Reshaping a nanobody interface on a YggL family protein

This site on a YggL family protein from Achromobacter poses a mixed chemical problem. A binder must pair with the exposed backbone of a glycine-rich strand, cover aromatic side chains on nearby loops, and accommodate charged residues alongside them. All structures and outcomes here are computed predictions, untested in the laboratory.

Target sequence: MPKPKMRTPSFNVPAGKRLDRLTRRQRKKLHVGEFQQFVFEVRALLKEDSSDETLLDSLIDMIESRKLYFGGMVGQSKIDGLVSSAIGSPSDEDRQAVLDWLHKRPEVTEAKAGAFVDAWYGWD

Starting nanobody: EVQLVESGGGLVQAGGSLRLSCAASGSFLSINFMGWYRQAPGKQRVVVASILPNGFARYSNSVKGRFTISRDNAKNTVYLQMNSLKPEDTAVYYCWLRWSLESKYWGQGTQVTVSS

The predicted pose of the binder on its target:
């Protein structure tokens, strides 16, 4: 028997003429238009002997120093998570700073940052 | 491994209130997105509310003004305060979480039944 299809809620992003019909208050409440918020994915590979708890704490400290938030997992020889902003969206400079920090870590053998994705509507 | 534990469901009369909780656990875990879906009998799961780590929230139109989502980042726990409940709110409520484009999890659900 097929399993029931389980969907992450995903509204199509209102665009074009639908955005034109929204008031500013509506755009703010829906997080669209000028109130759109973006996140970016961070992935890294780690050496096998890494201290996951210490590395997670250090990563969170670095990210929060830029008024950003990290949500993710550190362990099983990898980092996998999302970076968001306390207000608005992360900048290109923020993304580069996170990458640069990771590349300087002796625990990290590879690090990548993803494209900016809509925080509310950029999921399936 | 990530574990989600939902609680707070039950039977309530119309106009009443319930508070749902969902705690996420896992070693070396910090959660980015958390939220609630619900599924009424014979219907698809639909979004109820979602929340970012900074506290910004989004609600479906059917619950706006009546439900409040909140989170405790230190405990990786999300809450749904449901006020002014209606029979139409009867459903299984699922919490969900995500920390990457590919990492999404949801629980087994908790039943909410609103009698007239």

Numbering runs sequentially along each chain, without an antibody scheme. Mutations always belong to the binder, and each round is compared with the baseline, the best design so far.

Round 1. F33L+S50D+I51V+F56V alters CDR1 and CDR2. Phe33 rests on target Ala119 and Trp123, and Phe56 on Gln37 and Trp120, while Ser50 and Ile51 graze Trp120. The result is a predicted loss. Asp50 now meets Trp120, but Leu33 loses Ala119, Val56 loses Gln37, and two hydrogen bonds disappear elsewhere, suggesting a looser fit.

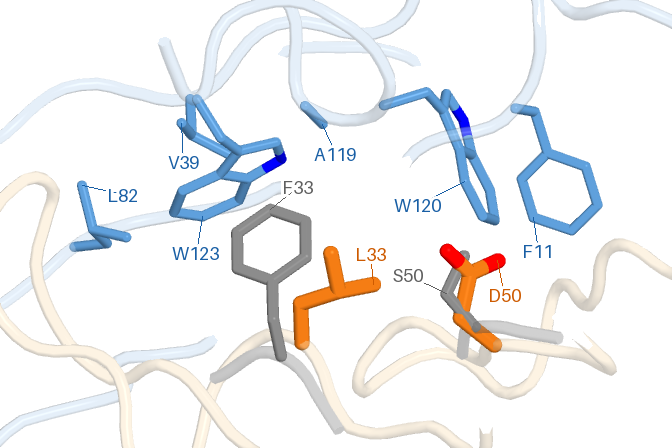
F33L and S50D near target Ala119, Trp120 and Trp123, with old side chains gray, new ones orange and target residues blue. Throughout, dashed lines are the polar contacts of just the one model drawn; some don't hold up in repeat predictions, and the text doesn't count them.

Round 2. R98G+L101I changes two CDR3 residues that lean on target Trp123; Leu101 also touches target Val117 and hydrogen-bonds through its backbone to Glu41. The variant underperforms badly in silico. No reliable binding pose emerges, perhaps because deleting one side chain and reshaping the other uncovers Trp123.

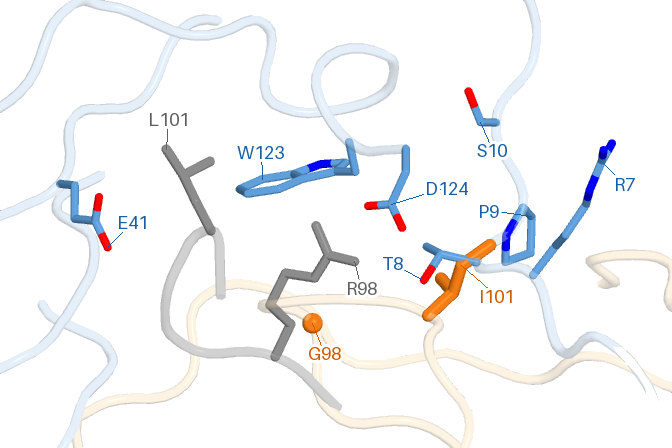
L101I and R98G overlaid on the baseline pose, near target Glu41 and Trp123.

Round 3. I31T+N32S modifies CDR1, where Ile31 brushes target Gly71 and Gly72, and Asn32 contacts Gly71 and bonds to the Leu82 backbone. Predicted binding is essentially unchanged, so the baseline stays. Thr31 gains a backbone hydrogen bond with Gly71, possibly offsetting the contacts Ser32 gives up.

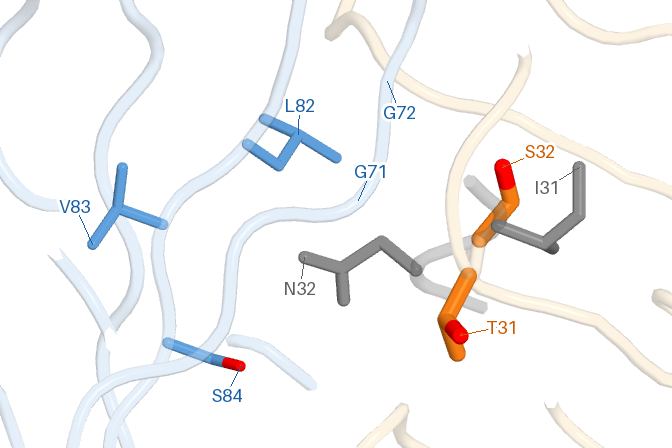
N32S and I31T beside target Gly71, Gly72 and Leu82.

Round 4. S27K+S50R+I51P+F56Y replaces Ser27, which skims target Met73, and three CDR2 residues around target Trp120. A large predicted loss follows, with no dependable pose. Arginine may crowd the tryptophan, or proline may distort the binder's backbone.

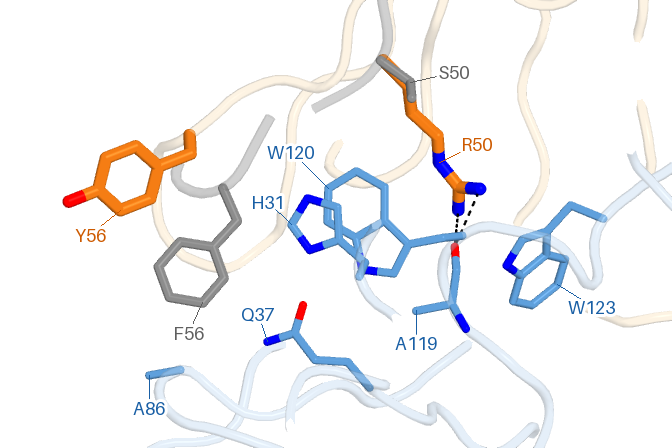
F56Y and S50R near target Gln37 and Trp120.

Round 5. S30N+S50R+S100M+L101Y enlarges four side chains. Ser30 hydrogen-bonds to the target backbone at Phe70 and Gly72, Leu101 lies against Glu41, Val117 and Trp123, and the other serines make only glancing contact. This is predicted to diminish binding sharply. The complex becomes uncertain, plausibly from excess bulk.

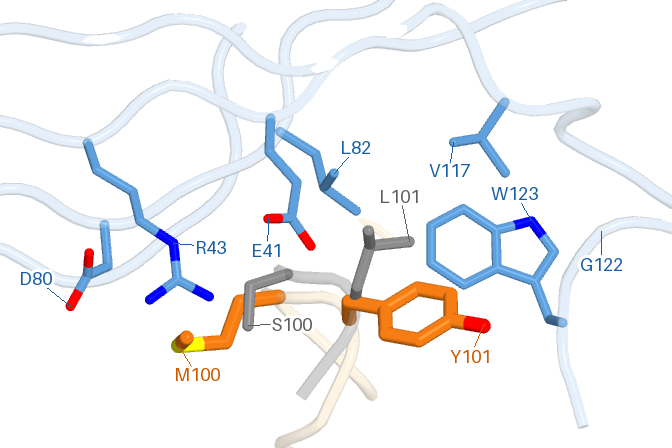
L101Y and S100M near target Glu41, Asp80 and Trp123.

Round 6. L52W+E102Q changes Leu52, which sits on target Ala119 and Trp120, and Glu102, which forms a salt bridge with target Arg43. The pair strongly underperforms in silico and has no trustworthy pose. Glutamine cannot preserve the charge pairing, and tryptophan may be too large.

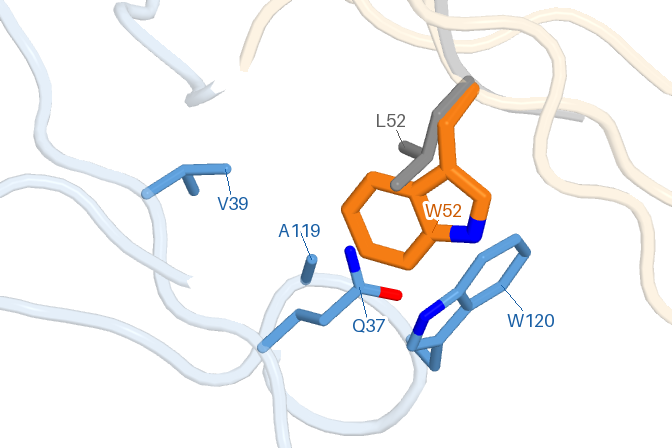
L52W overlaid on the baseline pose, near target Ala119 and Trp120.

Round 7. F33W+L52K+S100G+K104V replaces Phe33 and Leu52, both against target Ala119, plus two CDR3 residues that hardly reach the target. The predicted loss is large, and the binder's placement is unresolved. A bigger ring and a new charge may both suit this nonpolar patch poorly.

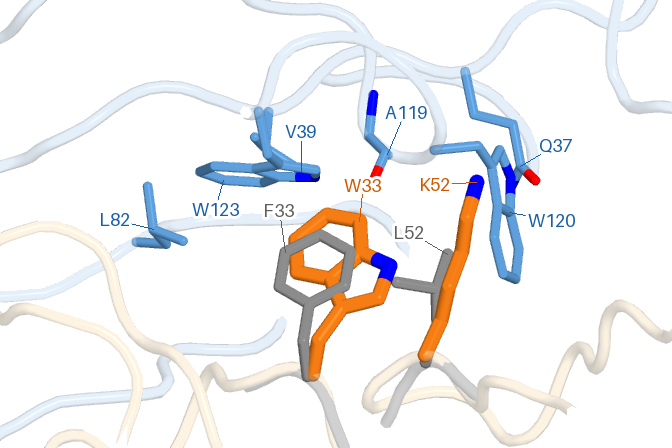
F33W and L52K overlaid on the baseline pose, near target Ala119, Trp120 and Trp123.

Round 8. S50K+L52F+R98K+E102R involves Ser50 and Leu52 by target Trp120, Arg98 on Trp123, and Glu102 opposite Arg43. Binding is predicted to diminish greatly. Without a credible pose the cause is unclear, though binder Arg102 could repel target Arg43.

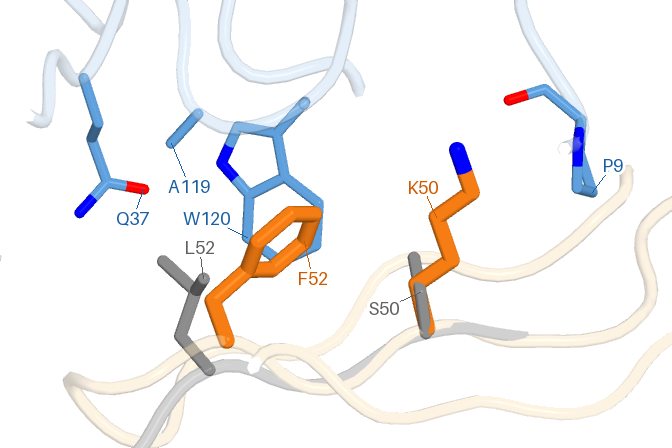
L52F and S50K overlaid on the baseline pose, near target Ala119 and Trp120.

Round 9. R58W+L101K exchanges Arg58, nestled among target Phe11, His31, Trp120 and Tyr121, and Leu101, beside target Glu41 and Trp123. This brings a large predicted loss and no settled pose. Tryptophan may overfill the aromatic pocket, while lysine may be a poor substitute for leucine's nonpolar surface.

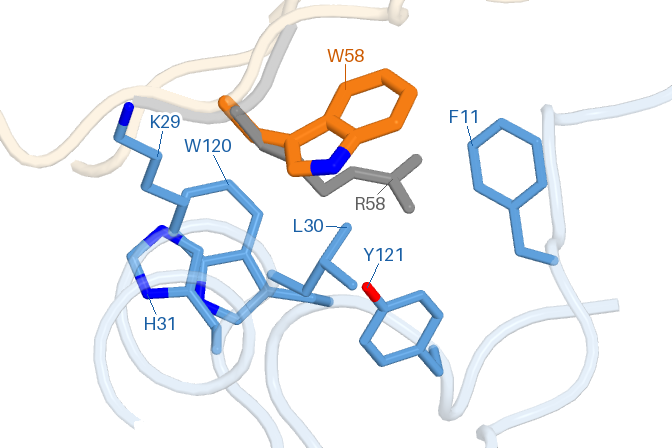
R58W overlaid on the baseline pose, among target Phe11, His31, Trp120 and Tyr121.

Round 10. S30N+S100T changes Ser30, bonded to target Phe70 and Gly72, and Ser100, loosely beside target Asp80. The variant underperforms in silico. Thr100 presses against Asp80 and Asn30 keeps the Gly72 bond, but binder Phe28 and Leu29 lose their respective links to target Val74 and Met73. The larger residue at position 30 may shift CDR1.

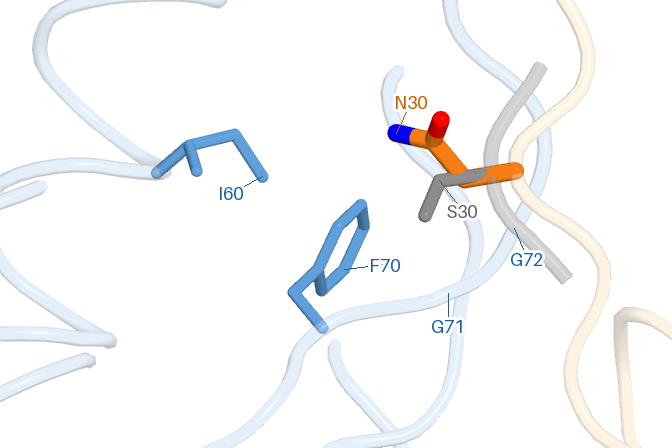
S30N beside target Phe70, Gly71 and Gly72.

Round 11. S30T+L52I+F56V+R58Y alters the same strand-bonded Ser30 and three residues surrounding target Trp120. The outcome is a predicted loss. All three replacements still touch Trp120, but Tyr58 trades target Phe11, His31 and Tyr121 for Pro9, Ile52 loses Ala119, and Val56 loses Gln37. Thinner CDR2 packing probably contributes.

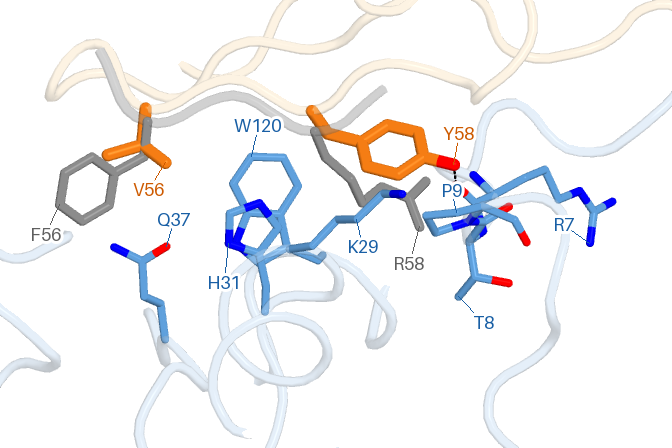
R58Y and F56V near target Pro9, His31, Gln37 and Trp120.

Round 12. N54G+F56N+R58I+W99L shrinks four residues. Asn54 bonds to the target backbone at Ser85 and Ala86, Phe56 covers Gln37 and Trp120, Arg58 occupies the aromatic pocket, and Trp99 spans Gly72, Met73, Asp80 and Gly81. The combination yields a predicted gain and becomes the baseline. Asn56 hydrogen-bonds to Gln37, Ile58 retains the pocket contacts, and Gly54 and Leu99 touch less than their predecessors. Binder Phe28 lets go while Leu29 settles onto target Ile60 and Phe70 and pairs with the Gly72 backbone. Smaller side chains may let the binder reseat, though no single mutation can be credited.

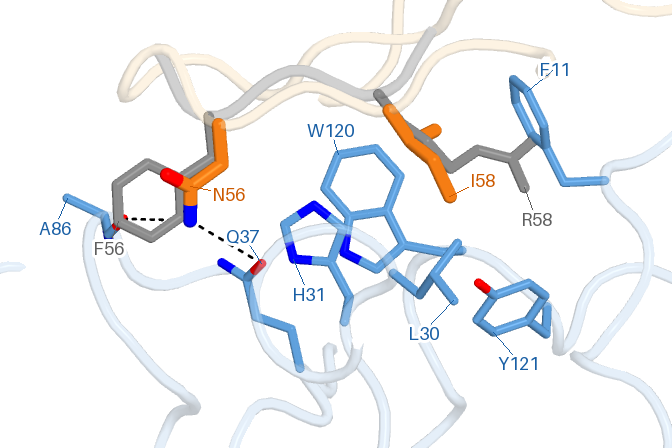
R58I and F56N among target Phe11, His31, Gln37 and Trp120.

Round 13. I51P+Y105R replaces Ile51 and Tyr105, which only brush target Trp120 and Met73, respectively. The design underperforms severely in silico, with no reliable pose. Such faint contacts do not explain this; the binder's own fold may be disturbed.

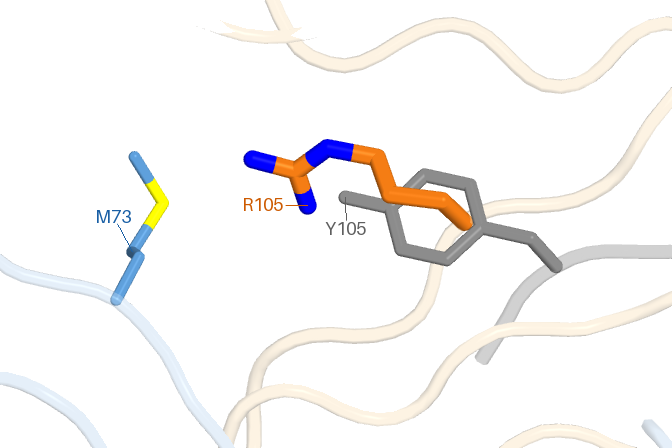
Y105R near target Met73.

Round 14. P53S+S100I changes Pro53, resting on target Tyr69, and Ser100, at the fringe of target Glu41, Asp80 and Leu82. It is predicted to diminish binding markedly. The pose is uncertain, but serine may cover Tyr69 poorly, or isoleucine may crowd the target strands.

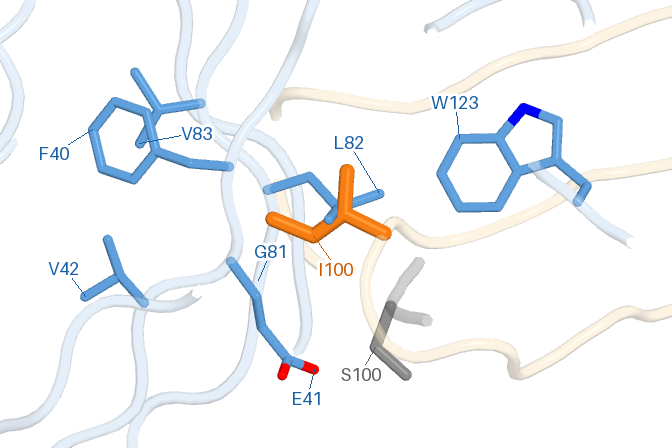
S100I overlaid on the baseline pose, near target Glu41, Gly81 and Leu82.

Round 15. L52H+L101K makes two leucines polar: Leu52 on target Trp120, and Leu101 on Glu41, Leu82 and Trp123. A large predicted loss results. His52 adds hydrogen bonds to target Ser84 and Ser85, but Lys101 keeps only Glu41. The new bonds apparently cannot repay the lost nonpolar packing and the cost of burying polar groups.

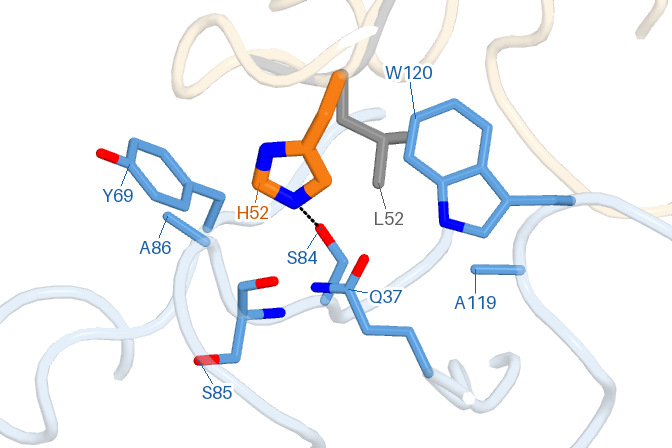
L52H near target Tyr69, Ser84, Ser85 and Trp120.

Round 16. G54L+L99I alters Gly54, just within reach of target Tyr69, and Leu99, lying on target Gly72 and Met73. The variant heavily underperforms in silico and cannot be placed with confidence. The CDR2 turn may favor backbone angles open to glycine and asparagine, or isoleucine's branching may fit the target strand poorly.

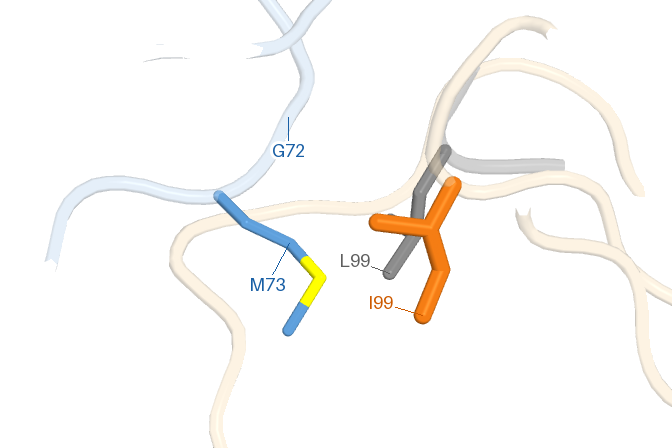
L99I beside target Gly72 and Met73.

Round 17. N56D+S100T changes Asn56, which touches target His31 and bonds to Gln37, and the lightly engaged Ser100. The pair is predicted to boost binding and is carried forward. Asp56 keeps the Gln37 bond, while Thr100 reaches target Met73 and Asp80, probably filling a small gap. Since S100T also appears in round 10, S30N looks the likelier liability there, although the baselines differ.

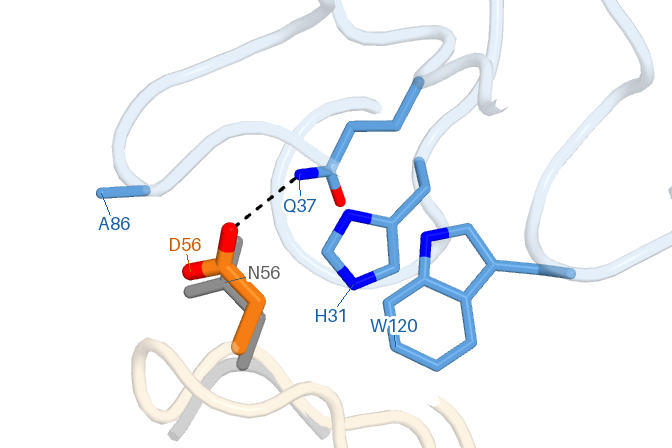
N56D near target His31, Gln37 and Trp120.

Round 18. P53L+I58L replaces Pro53 on target Tyr69 and Ile58 in the aromatic pocket. The variant outperforms the baseline in silico, and both mutations are kept. Leu53 stays on Tyr69, Leu58 adds target Leu30, and binder Leu52 meets target Ser84. Closer CDR2 packing may outweigh a reshuffle in CDR1, where Ser30 loses its bond to Phe70 and Asn32 moves its bond from Leu82 to Gly71.

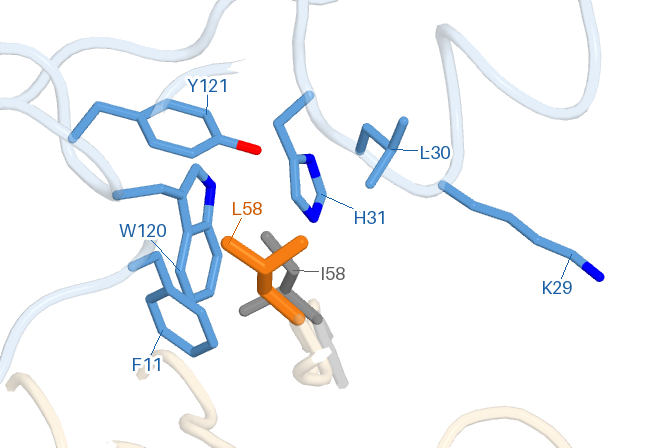
I58L among target Phe11, Leu30, His31, Trp120 and Tyr121.

The best design overall carries P53L+N54G+F56D+R58L+W99L+S100T. It far outperforms the starting nanobody in silico, and its interface is modelled with confidence.

Final sequence: EVQLVESGGGLVQAGGSLRLSCAASGSFLSINFMGWYRQAPGKQRVVVASILLGGDALYSNSVKGRFTISRDNAKNTVYLQMNSLKPEDTAVYYCWLRLTLESKYWGQGTQVTVSS

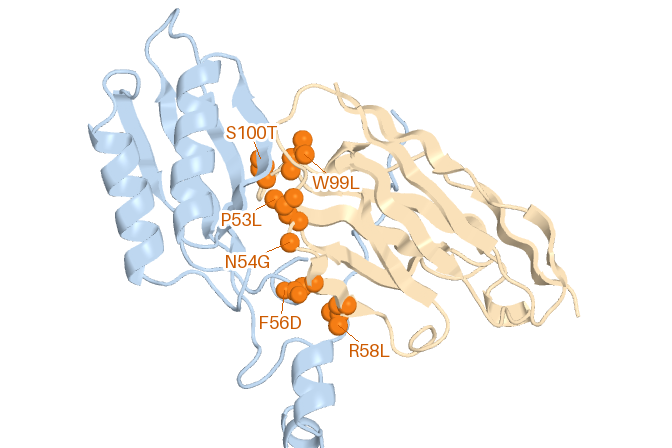
The final complex, with the target pale blue, the binder pale orange and side chains that differ from the start as orange spheres.

The predictions favor a binder that pairs backbone with the target's exposed strand and covers its aromatic residues with mostly medium-sized nonpolar side chains. Binder Leu29, Ser30 and Asn32 hold the strand around target Gly71 and Gly72. Leucines at binder positions 52, 53 and 58 cover target Trp120, Tyr69 and the aromatic pocket, while binder Phe33, Arg98 and Leu101 surround target Trp123. The preferred designs also have glycine at 54, a short hydrogen-bonding partner for target Gln37 at 56, leucine at 99 and threonine at 100.

The predictions disfavor designs with charge at binder position 50, proline at 51, rings or charge at 52, aromatics at 58, larger residues at 30, or replacements for Leu101 or Glu102. Because every round combines mutations, each single-position preference remains an inference.